Scientist: The target is a bacterial DUF2325 domain-containing protein: MCVAVIGGVRRLGPHYLRAAERMGVELRLFNEPGAEMADKLYRADAMIIFTNMVSHNGRRLAKKAAKLHGIPVFMHHACGLCTLRECLNCLKIVSDASSGGRCS

The starting nanobody is: QVQLQESGGGLVQPGGSLRLSCAASGSISNVNAMGWYRQTPGNQRELVATIDKDGDTYYADSLKGRFTISRENAENTVYLQMNSLKPEDTAIYYCKYSVVYRGIFARSYWGQGTQVTVSS

Co-folded model of the target and the binder:
């Protein structure tokens, strides 16, 4: 599972990556949306936007890129490591259940 | 296990047309979007077109007007009509299905790819 993360606290980046790695999730971190992000989204299964750390224009660009690639967007206003772990754990639990059978 | 299979690729002369199709080999539900990508050796896959569950379509700017994406609602089959083909359209074409289940599950399925070659 590959998840694109838009926004977040810059200094927490290595911590985000380590938390995801422990859960078997590949993260692609983008502090700002842009052309490089758009070109790399084909690898992502989902996008998380930390809305408190992304401008209105940045949010619009990220949503547009996700729509072009047909991937879902999950938005959270809090950008702490705990919030990321909870979001990834939810996604991982559903994905693991789908691997062994259908999701509810 | 869901597997996607592309068909309709092949060799065609410049100016010609091809229609690609993509179908799932197993049961698939909650398809959020279906799309086509293409790849040349040494490059990343690039978006060609996407169609979402509401029927809205999105195209790469450089391909607008020559390629048309469409879907068969009952069978979750996606098509790519490619007209006025040029040698630069030569690539492996991949289909992708994005599945979103109740906003708490997200997964992508990729096809194996079909070769399209535009040459005289």
């Amino acid at each position: 599972m590959c998840v694109a993360v838009i926004g977040g606290v810059r200094r927490l980046g290595p911590h985000y990556l380590r938390a995801a790695e422990r859960m078997g999730v590949e993260l692609r971190l983008f502090n700002e949306p842009g052309a490089e992000m758009a070109d790399k989204l084909y690898r992502a299964d989902a996008m998380i936007i930390f809305t408190n750390m992304v401008s209105h224009n940045g949010r619009r660009l990220a949503k547009k890129a996700a729509k072009l690639h047909g991937i879902p967007v999950f938005m959270h206003h809090a950008c702490g490591l705990c919030t990321l772990r909870e979001c990834l754990n939810c996604l991982k639990i559903v994905s693991d259940a789908s691997s062994g059978g259908r999701c509810s | 296990q869901v597997q996607l299979q592309e068909s309709g690729g092949g060799l065609v002369q410049p100016g010609g047309s091809l229609r690609l199709s993509c179908a799932a080999s197993g049961s698939i539900s909650n398809v959020n979007a279906m799309g086509w990508y293409r790849q040349t050796p040494g490059n990343q896959r690039e978006l060609v077109a996407t169609i979402d569950k509401d029927g809205d379509t999105y195209y790469a700017d450089s391909l607008k007007g020559r390629f048309t994406i469409s879907r068969e609602n009952a069978e979750n089959t996606v098509y790519l009509q490619m007209n006025s083909l040029k040698p630069e359209d030569t690539a492996i074409y991949y289909c992708k299905y994005s599945v979103v289940y109740r906003g708490i599950f997200a997964r992508s399925y990729w096809g194996q790819g079909t070769q399209v070659t535009v040459s005289s």

Colleague: Nothing here is measured in a lab; structures and outcomes alike are computed predictions.

Scientist: Numbering sequentially along each chain, what does N32T in the nanobody's CDR1 do?

Colleague: Predicted affinity decreases. Threonine keeps asparagine's hydrogen bond to the backbone of target G70, but the pose shifts. Binder A33 leaves G70 and Q44 leaves target Y42, while D56 gains a salt bridge to target K67. The branched side chain may fit less comfortably. The starting design remains the reference.

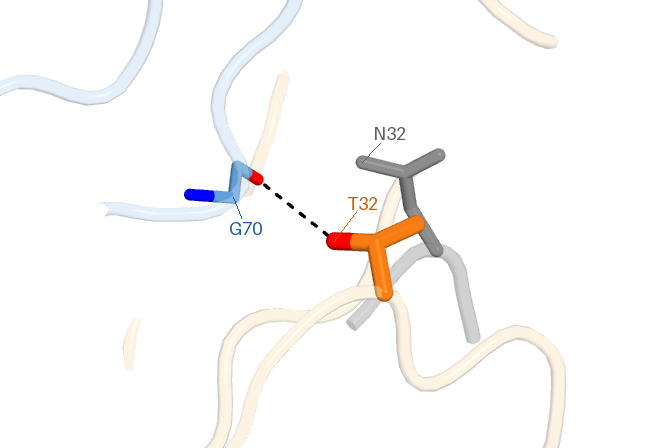
N32T beside target G70, with the old side chain gray, the new one orange and target residues blue. Throughout, dashed lines are the polar contacts of just the one model drawn; some don't hold up in repeat predictions, and the text doesn't count them.

Scientist: What about N32S/A33L/Y101R, across CDR1 and CDR3?

Colleague: That candidate is much less likely to bind, by the model, and has no reliable pose. In the reference, N32 and A33 meet target G70, and Y101 rests on target C103. Leucine might crowd the G70 loop, but any of the three could be responsible.

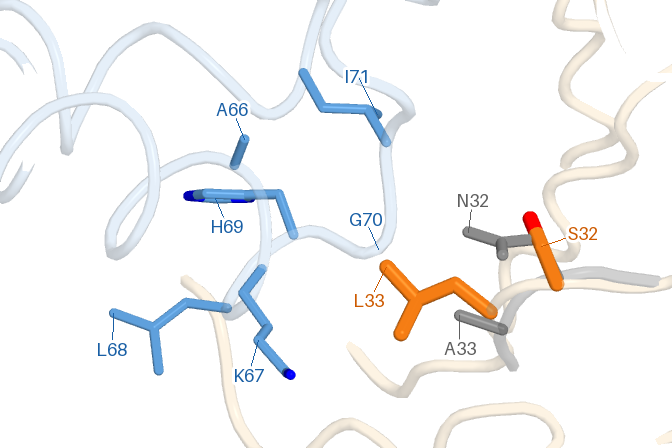
A33L and N32S laid onto the reference pose, near target K67, L68, H69 and G70.

Scientist: And V100I/I104K/F105P, all in CDR3?

Colleague: Predicted binding is much stronger, and this becomes the reference. The pose shifts, with I100 extending valine's contact on target P72 to G70 and I71. Where I104 only grazed the target, lysine lies against V94 and hydrogen-bonds to the S99 backbone. P105 trades phenylalanine's contacts with target V94 and C103 for M1, D45, L91 and S95. Proline may also stiffen the loop, though the substitutions share the credit.

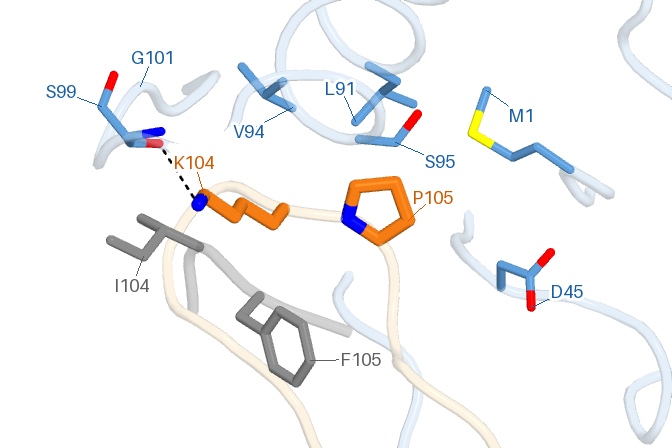
F105P and I104K, with the old binder laid onto the new pose, near target M1, D45, V94 and S99.

Scientist: What happens with V31A in CDR1?

Colleague: Predicted affinity increases, so A31 joins the reference. Neither valine nor alanine makes a lasting contact with the target, so the contacts don't explain the gain.

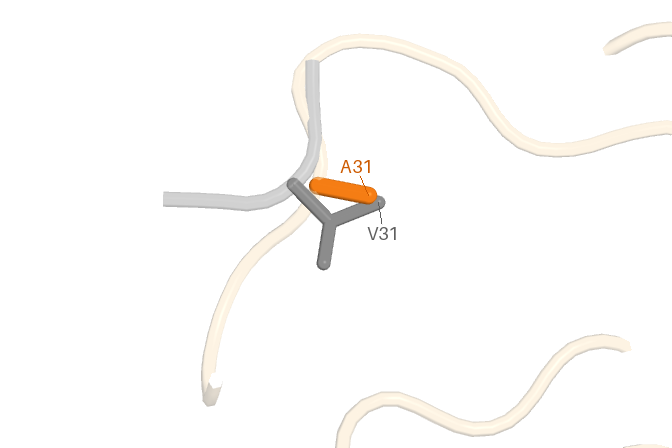
V31A, with no target residue close enough to be drawn.

Scientist: How does G103P/K104T/P105R in CDR3 fare?

Colleague: Predicted affinity decreases sharply, and no dependable pose emerges. The reference pairs the backbone of binder G103 with target C103, bonds K104 to target S99, and seats P105 by target M1 and D45. Replacing all three probably reshapes the loop.

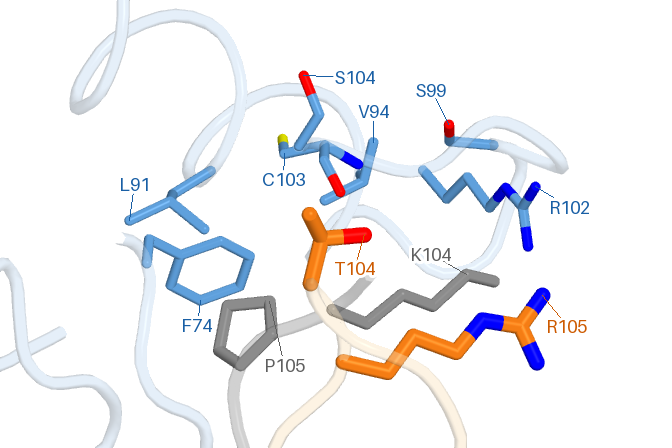
P105R and K104T laid onto the reference pose, near target L91, V94, S99 and C103.

Scientist: What does D52Q/S98Y do?

Colleague: Predicted binding is far weaker, with no convincing placement. D52, in CDR2, forms a salt bridge with target K67, which neutral glutamine cannot reproduce. S98, in CDR3, hydrogen-bonds to the backbone of target H69 and G70, where tyrosine may be too large. Their effects can't be separated.

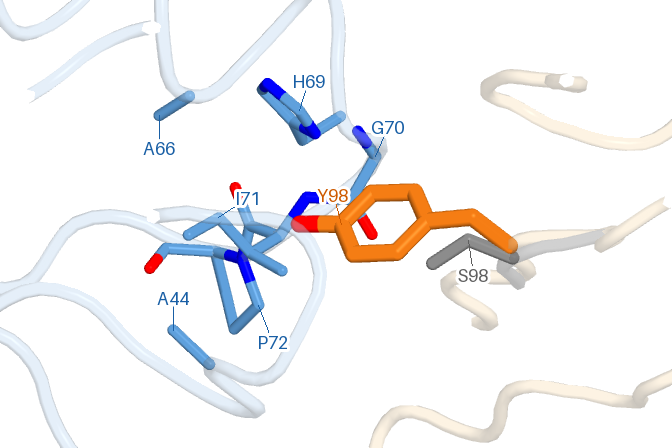
S98Y laid onto the reference pose, near target H69, G70, I71 and P72.

Scientist: And G103F alone?

Colleague: The model makes it much less likely to bind. Glycine's backbone hydrogen bond with target C103 disappears, and phenylalanine only brushes target F74 and V94. Binder D52 also loses its packing against target K67. Glycine may permit a backbone shape that other residues adopt poorly.

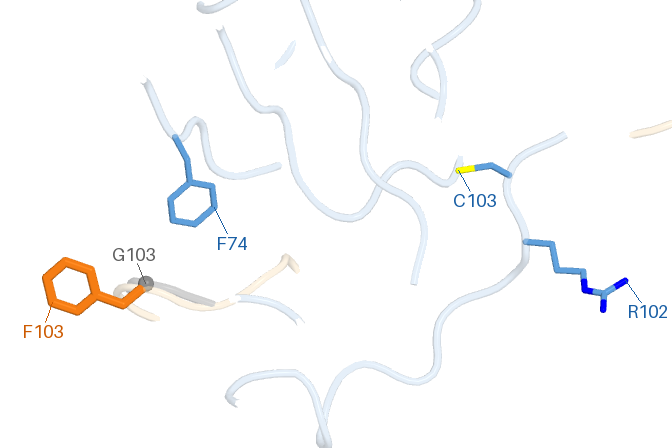
G103F near target F74, R102 and C103.

Scientist: What about S98T/I100H in CDR3?

Colleague: Predicted binding is stronger, making this the reference. T98 stays against target G70 but gives up serine's hydrogen bonds. H100 keeps isoleucine's contacts with target I71 and P72 and adds a hydrogen bond to the G70 backbone, while binder N32 settles against G70. Histidine can pack and bond at once, which may suit this exposed backbone, but neither substitution is tested alone.

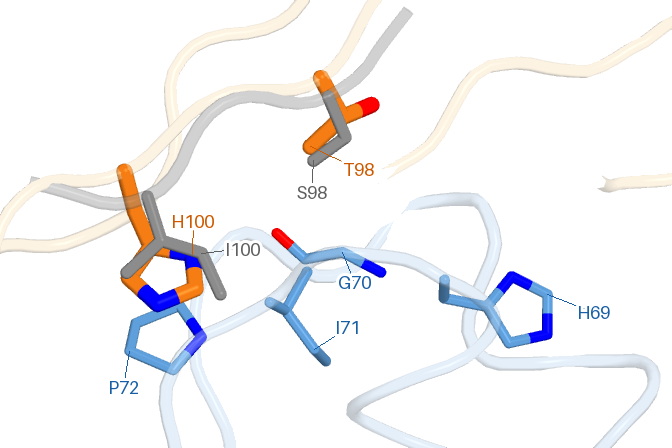
I100H and S98T beside target H69, G70, I71 and P72.

Scientist: What does G103P do by itself?

Colleague: Predicted affinity decreases. Proline touches target V94, and binder R102 gains contacts with target V73 and F74, but the backbone bond to target C103 is lost. Proline has no amide hydrogen to donate and restricts the backbone. Since phenylalanine loses that bond too, glycine's conformational freedom seems the common factor.

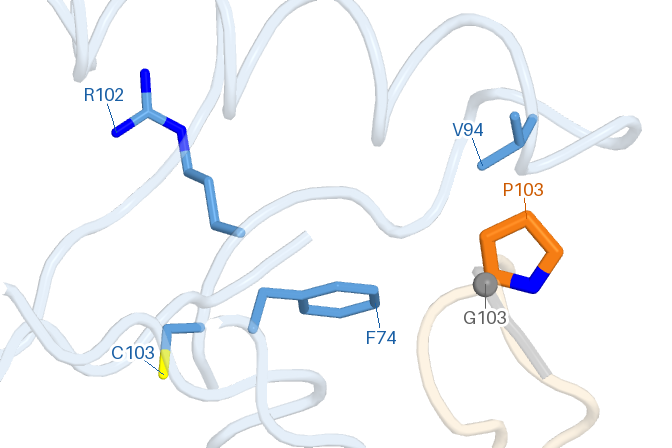
G103P near target F74, V94, R102 and C103.

Scientist: And K104L/R107K in CDR3?

Colleague: Predicted binding is much weaker. Leucine still lies on target V94 but cannot make lysine's hydrogen bond to S99, and binder G103 loses its bond to target C103. R107 only skims target S95 and A97, and K107 holds no steady contact. That points toward position 104, without isolating it.

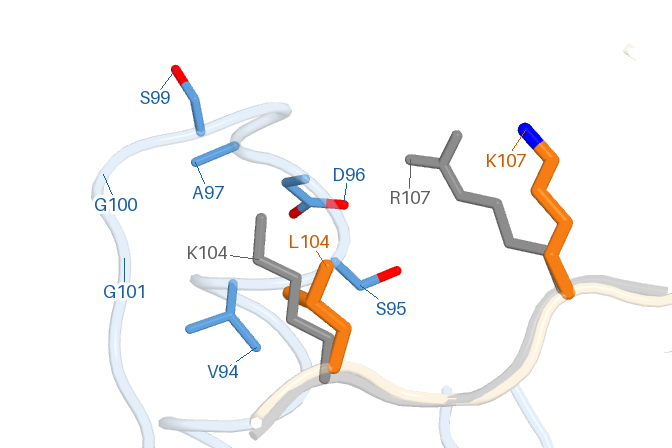
K104L and R107K near target V94, S95, A97 and S99.

Scientist: How about N32Y/T50F, in CDR1 and CDR2?

Colleague: This candidate is far less likely to bind, by the model, and its pose is uncertain. N32 sits against target G70, and T50 hydrogen-bonds to the backbone of target L68. Phenylalanine lacks the hydroxyl for that bond, and either ring could crowd the approach.

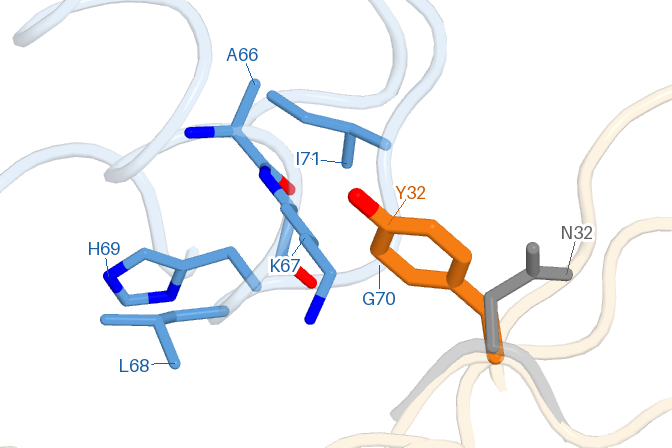
N32Y laid onto the reference pose, near target L68, H69, G70 and I71.

Scientist: What comes of R102Y/P105F in CDR3?

Colleague: There is a large decrease in predicted affinity. Tyrosine moves to target V94, ending the close approach between binder R102 and target R102. F105 keeps proline's contacts with target M1 and S95 but trades D45 for V94. The pose shifts, costing binder N32 and A33 their contacts and D54 its salt bridge to target K67. Removing a like-charge pair apparently doesn't compensate.

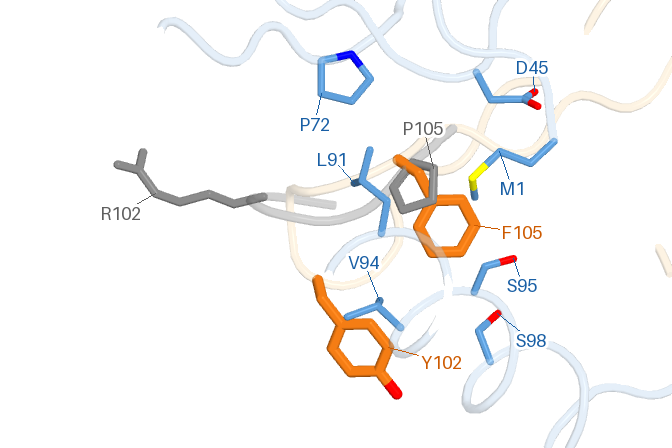
P105F and R102Y near target M1, D45, V94 and S95.

Scientist: And T98L/A106D, also in CDR3?

Colleague: Predicted binding weakens greatly, with no trustworthy pose. T98 fits against target G70, where leucine may need too much room. A106 touches target D45 and I71 and shares a backbone hydrogen bond with D45, so aspartate would bring two negative charges together. Either could account for the loss.

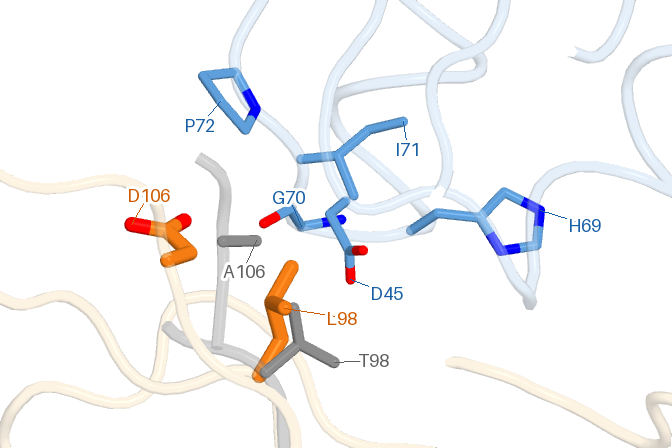
A106D and T98L laid onto the reference pose, near target D45, G70 and I71.

Scientist: What about D52W/Y58V/K96M?

Colleague: By the model, binding is much less likely, and the nanobody has no settled position. In CDR2, tryptophan removes the charge that pairs D52 with target K67, and valine removes the ring resting on target L68. In CDR3, methionine cannot make K96's hydrogen bond to the backbone of target Y42. Which matters most is unclear.

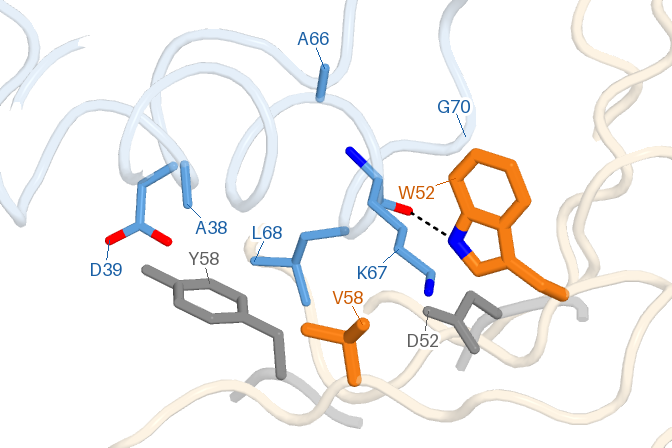
D52W and Y58V near target D39, K67 and L68.

Scientist: How does D56S/K104G/P105Y do?

Colleague: Predicted affinity decreases steeply, without a credible pose. Serine removes another CDR2 salt bridge to target K67. Glycine removes the side chain that reaches target V94 and S99, and tyrosine replaces the compact proline by target M1, D45 and S95. Both patches are altered together, so neither can be singled out.

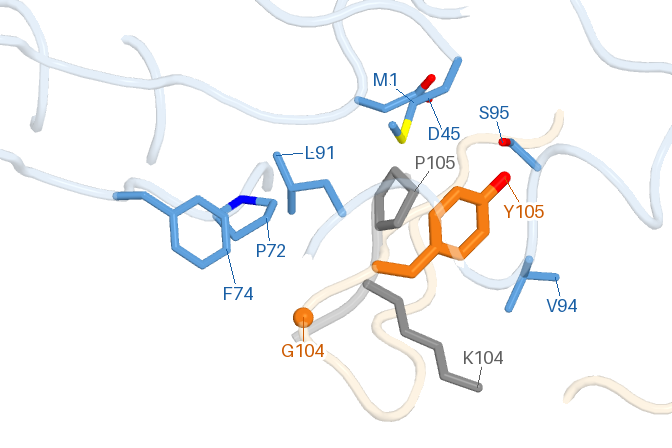
P105Y and K104G near target M1, D45, V94 and S95.

Scientist: And T98I alone?

Colleague: Predicted binding is far weaker. Isoleucine touches target G70 as threonine does, but binder N32 and A33 lose target G70 and H69, and D54 loses its salt bridge to K67. New contacts from binder Q44, L47 and Y58 don't make up for it. Both residues are branched, so the extra bulk or missing hydroxyl is the likely problem, consistent with the leucine and tyrosine candidates.

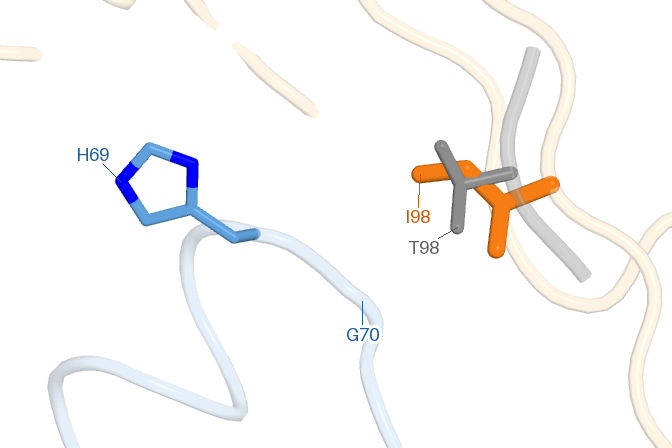
T98I beside target H69 and G70.

Scientist: What happens with A31V/T98S/K104I, which restores three starting residues?

Colleague: Predicted affinity decreases substantially. V31 stays clear of the target, though alanine has already fared better there. S98 regains its hydrogen bonds to target H69 and G70. I104 keeps target V94 but loses S99, and the bond between binder G103 and target C103 goes too. Leucine at 104 shows the same pattern, suggesting that lysine helps hold this loop in place.

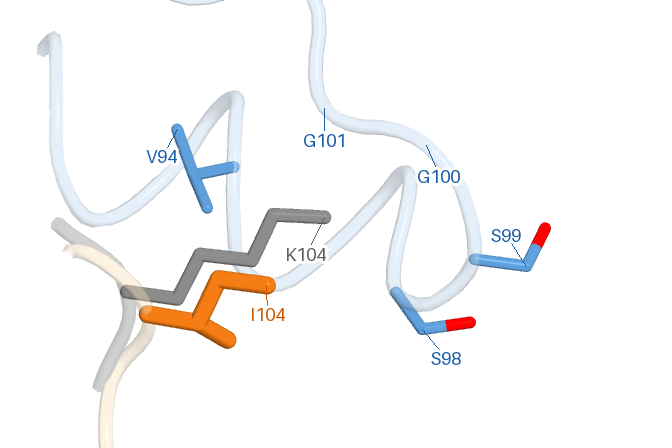
K104I near target V94, S99, G100 and G101.

Scientist: What about A33M/Y58T/R107T, one in each CDR?

Colleague: The model finds it far less likely to bind and cannot place it reliably. Methionine adds bulk where A33 meets target H69, and threonine removes the ring covering target L68. R107 has little contact to lose, so the first two seem likelier causes.

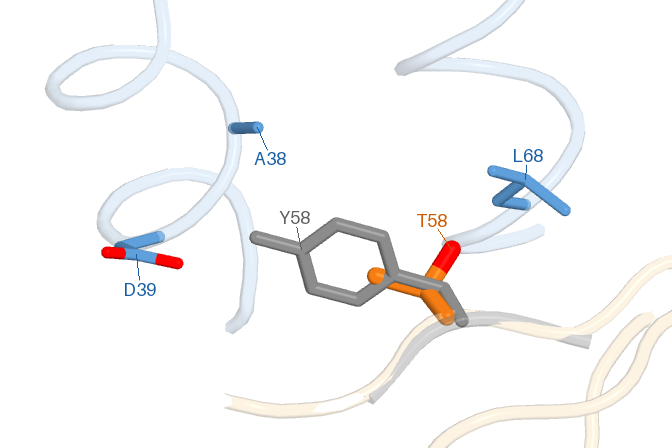
Y58T laid onto the reference pose, near target A38, D39 and L68.

Scientist: And D56Y/R102G/P105A?

Colleague: Predicted binding is much weaker, with no clear pose. Tyrosine removes D56's salt bridge to target K67, and glycine removes the side chain lying against target R102. Alanine lacks the ring that P105 sets against target M1, D45 and S95. CDR3 may become too flexible, but the lost charge pair could matter as much.

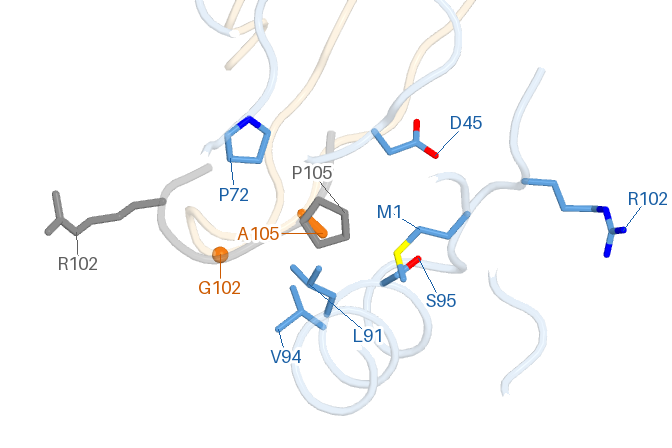
P105A and R102G near target M1, D45, S95 and R102.

Scientist: Which design is best overall?

Colleague: The reference carrying V31A/S98T/V100H/I104K/F105P. Its predicted binding is much stronger than the starting design's, and its interface is modelled with confidence.

Its sequence is: QVQLQESGGGLVQPGGSLRLSCAASGSISNANAMGWYRQTPGNQRELVATIDKDGDTYYADSLKGRFTISRENAENTVYLQMNSLKPEDTAIYYCKYTVHYRGKPARSYWGQGTQVTVSS

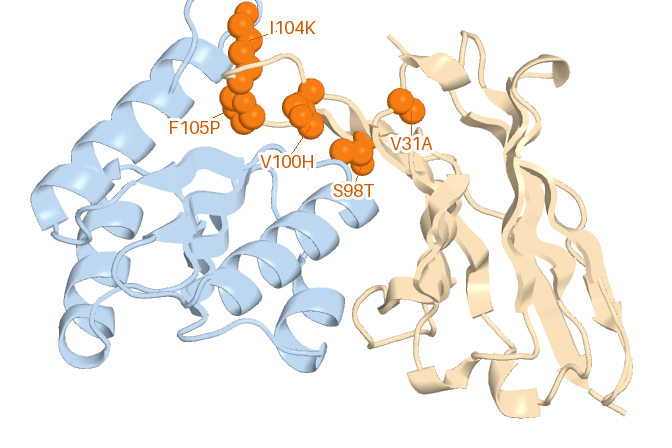
The whole final complex, with the target pale blue, the binder pale orange and side chains that differ from the start as orange spheres.

Scientist: So what does this target want from a binder?

Colleague: The predictions favor a close fit along target K67 to P72. Binder aspartates 52, 54 and 56 pair with K67, while T50's hydroxyl and Y58's ring meet L68. Compact residues at 32, 33 and 98 lie against H69 and G70, with a small hydroxyl-bearing side chain preferred at 98. H100 combines packing with a backbone hydrogen bond, and binder Y37 and K96 engage target Y42. Alanine is favored over valine at 31, for no evident reason.

Further along CDR3, they favor glycine at 103 to pair with target C103, lysine at 104 to reach V94 and S99, and proline at 105 and alanine at 106 beside target D45. They disfavor replacing G103, enlarging 98 with a hydrophobic side chain, and threonine at 32. Removing the CDR2 charges, making 104 purely hydrophobic or putting an acid beside target D45 also looks unfavorable, though that evidence comes only from combined substitutions.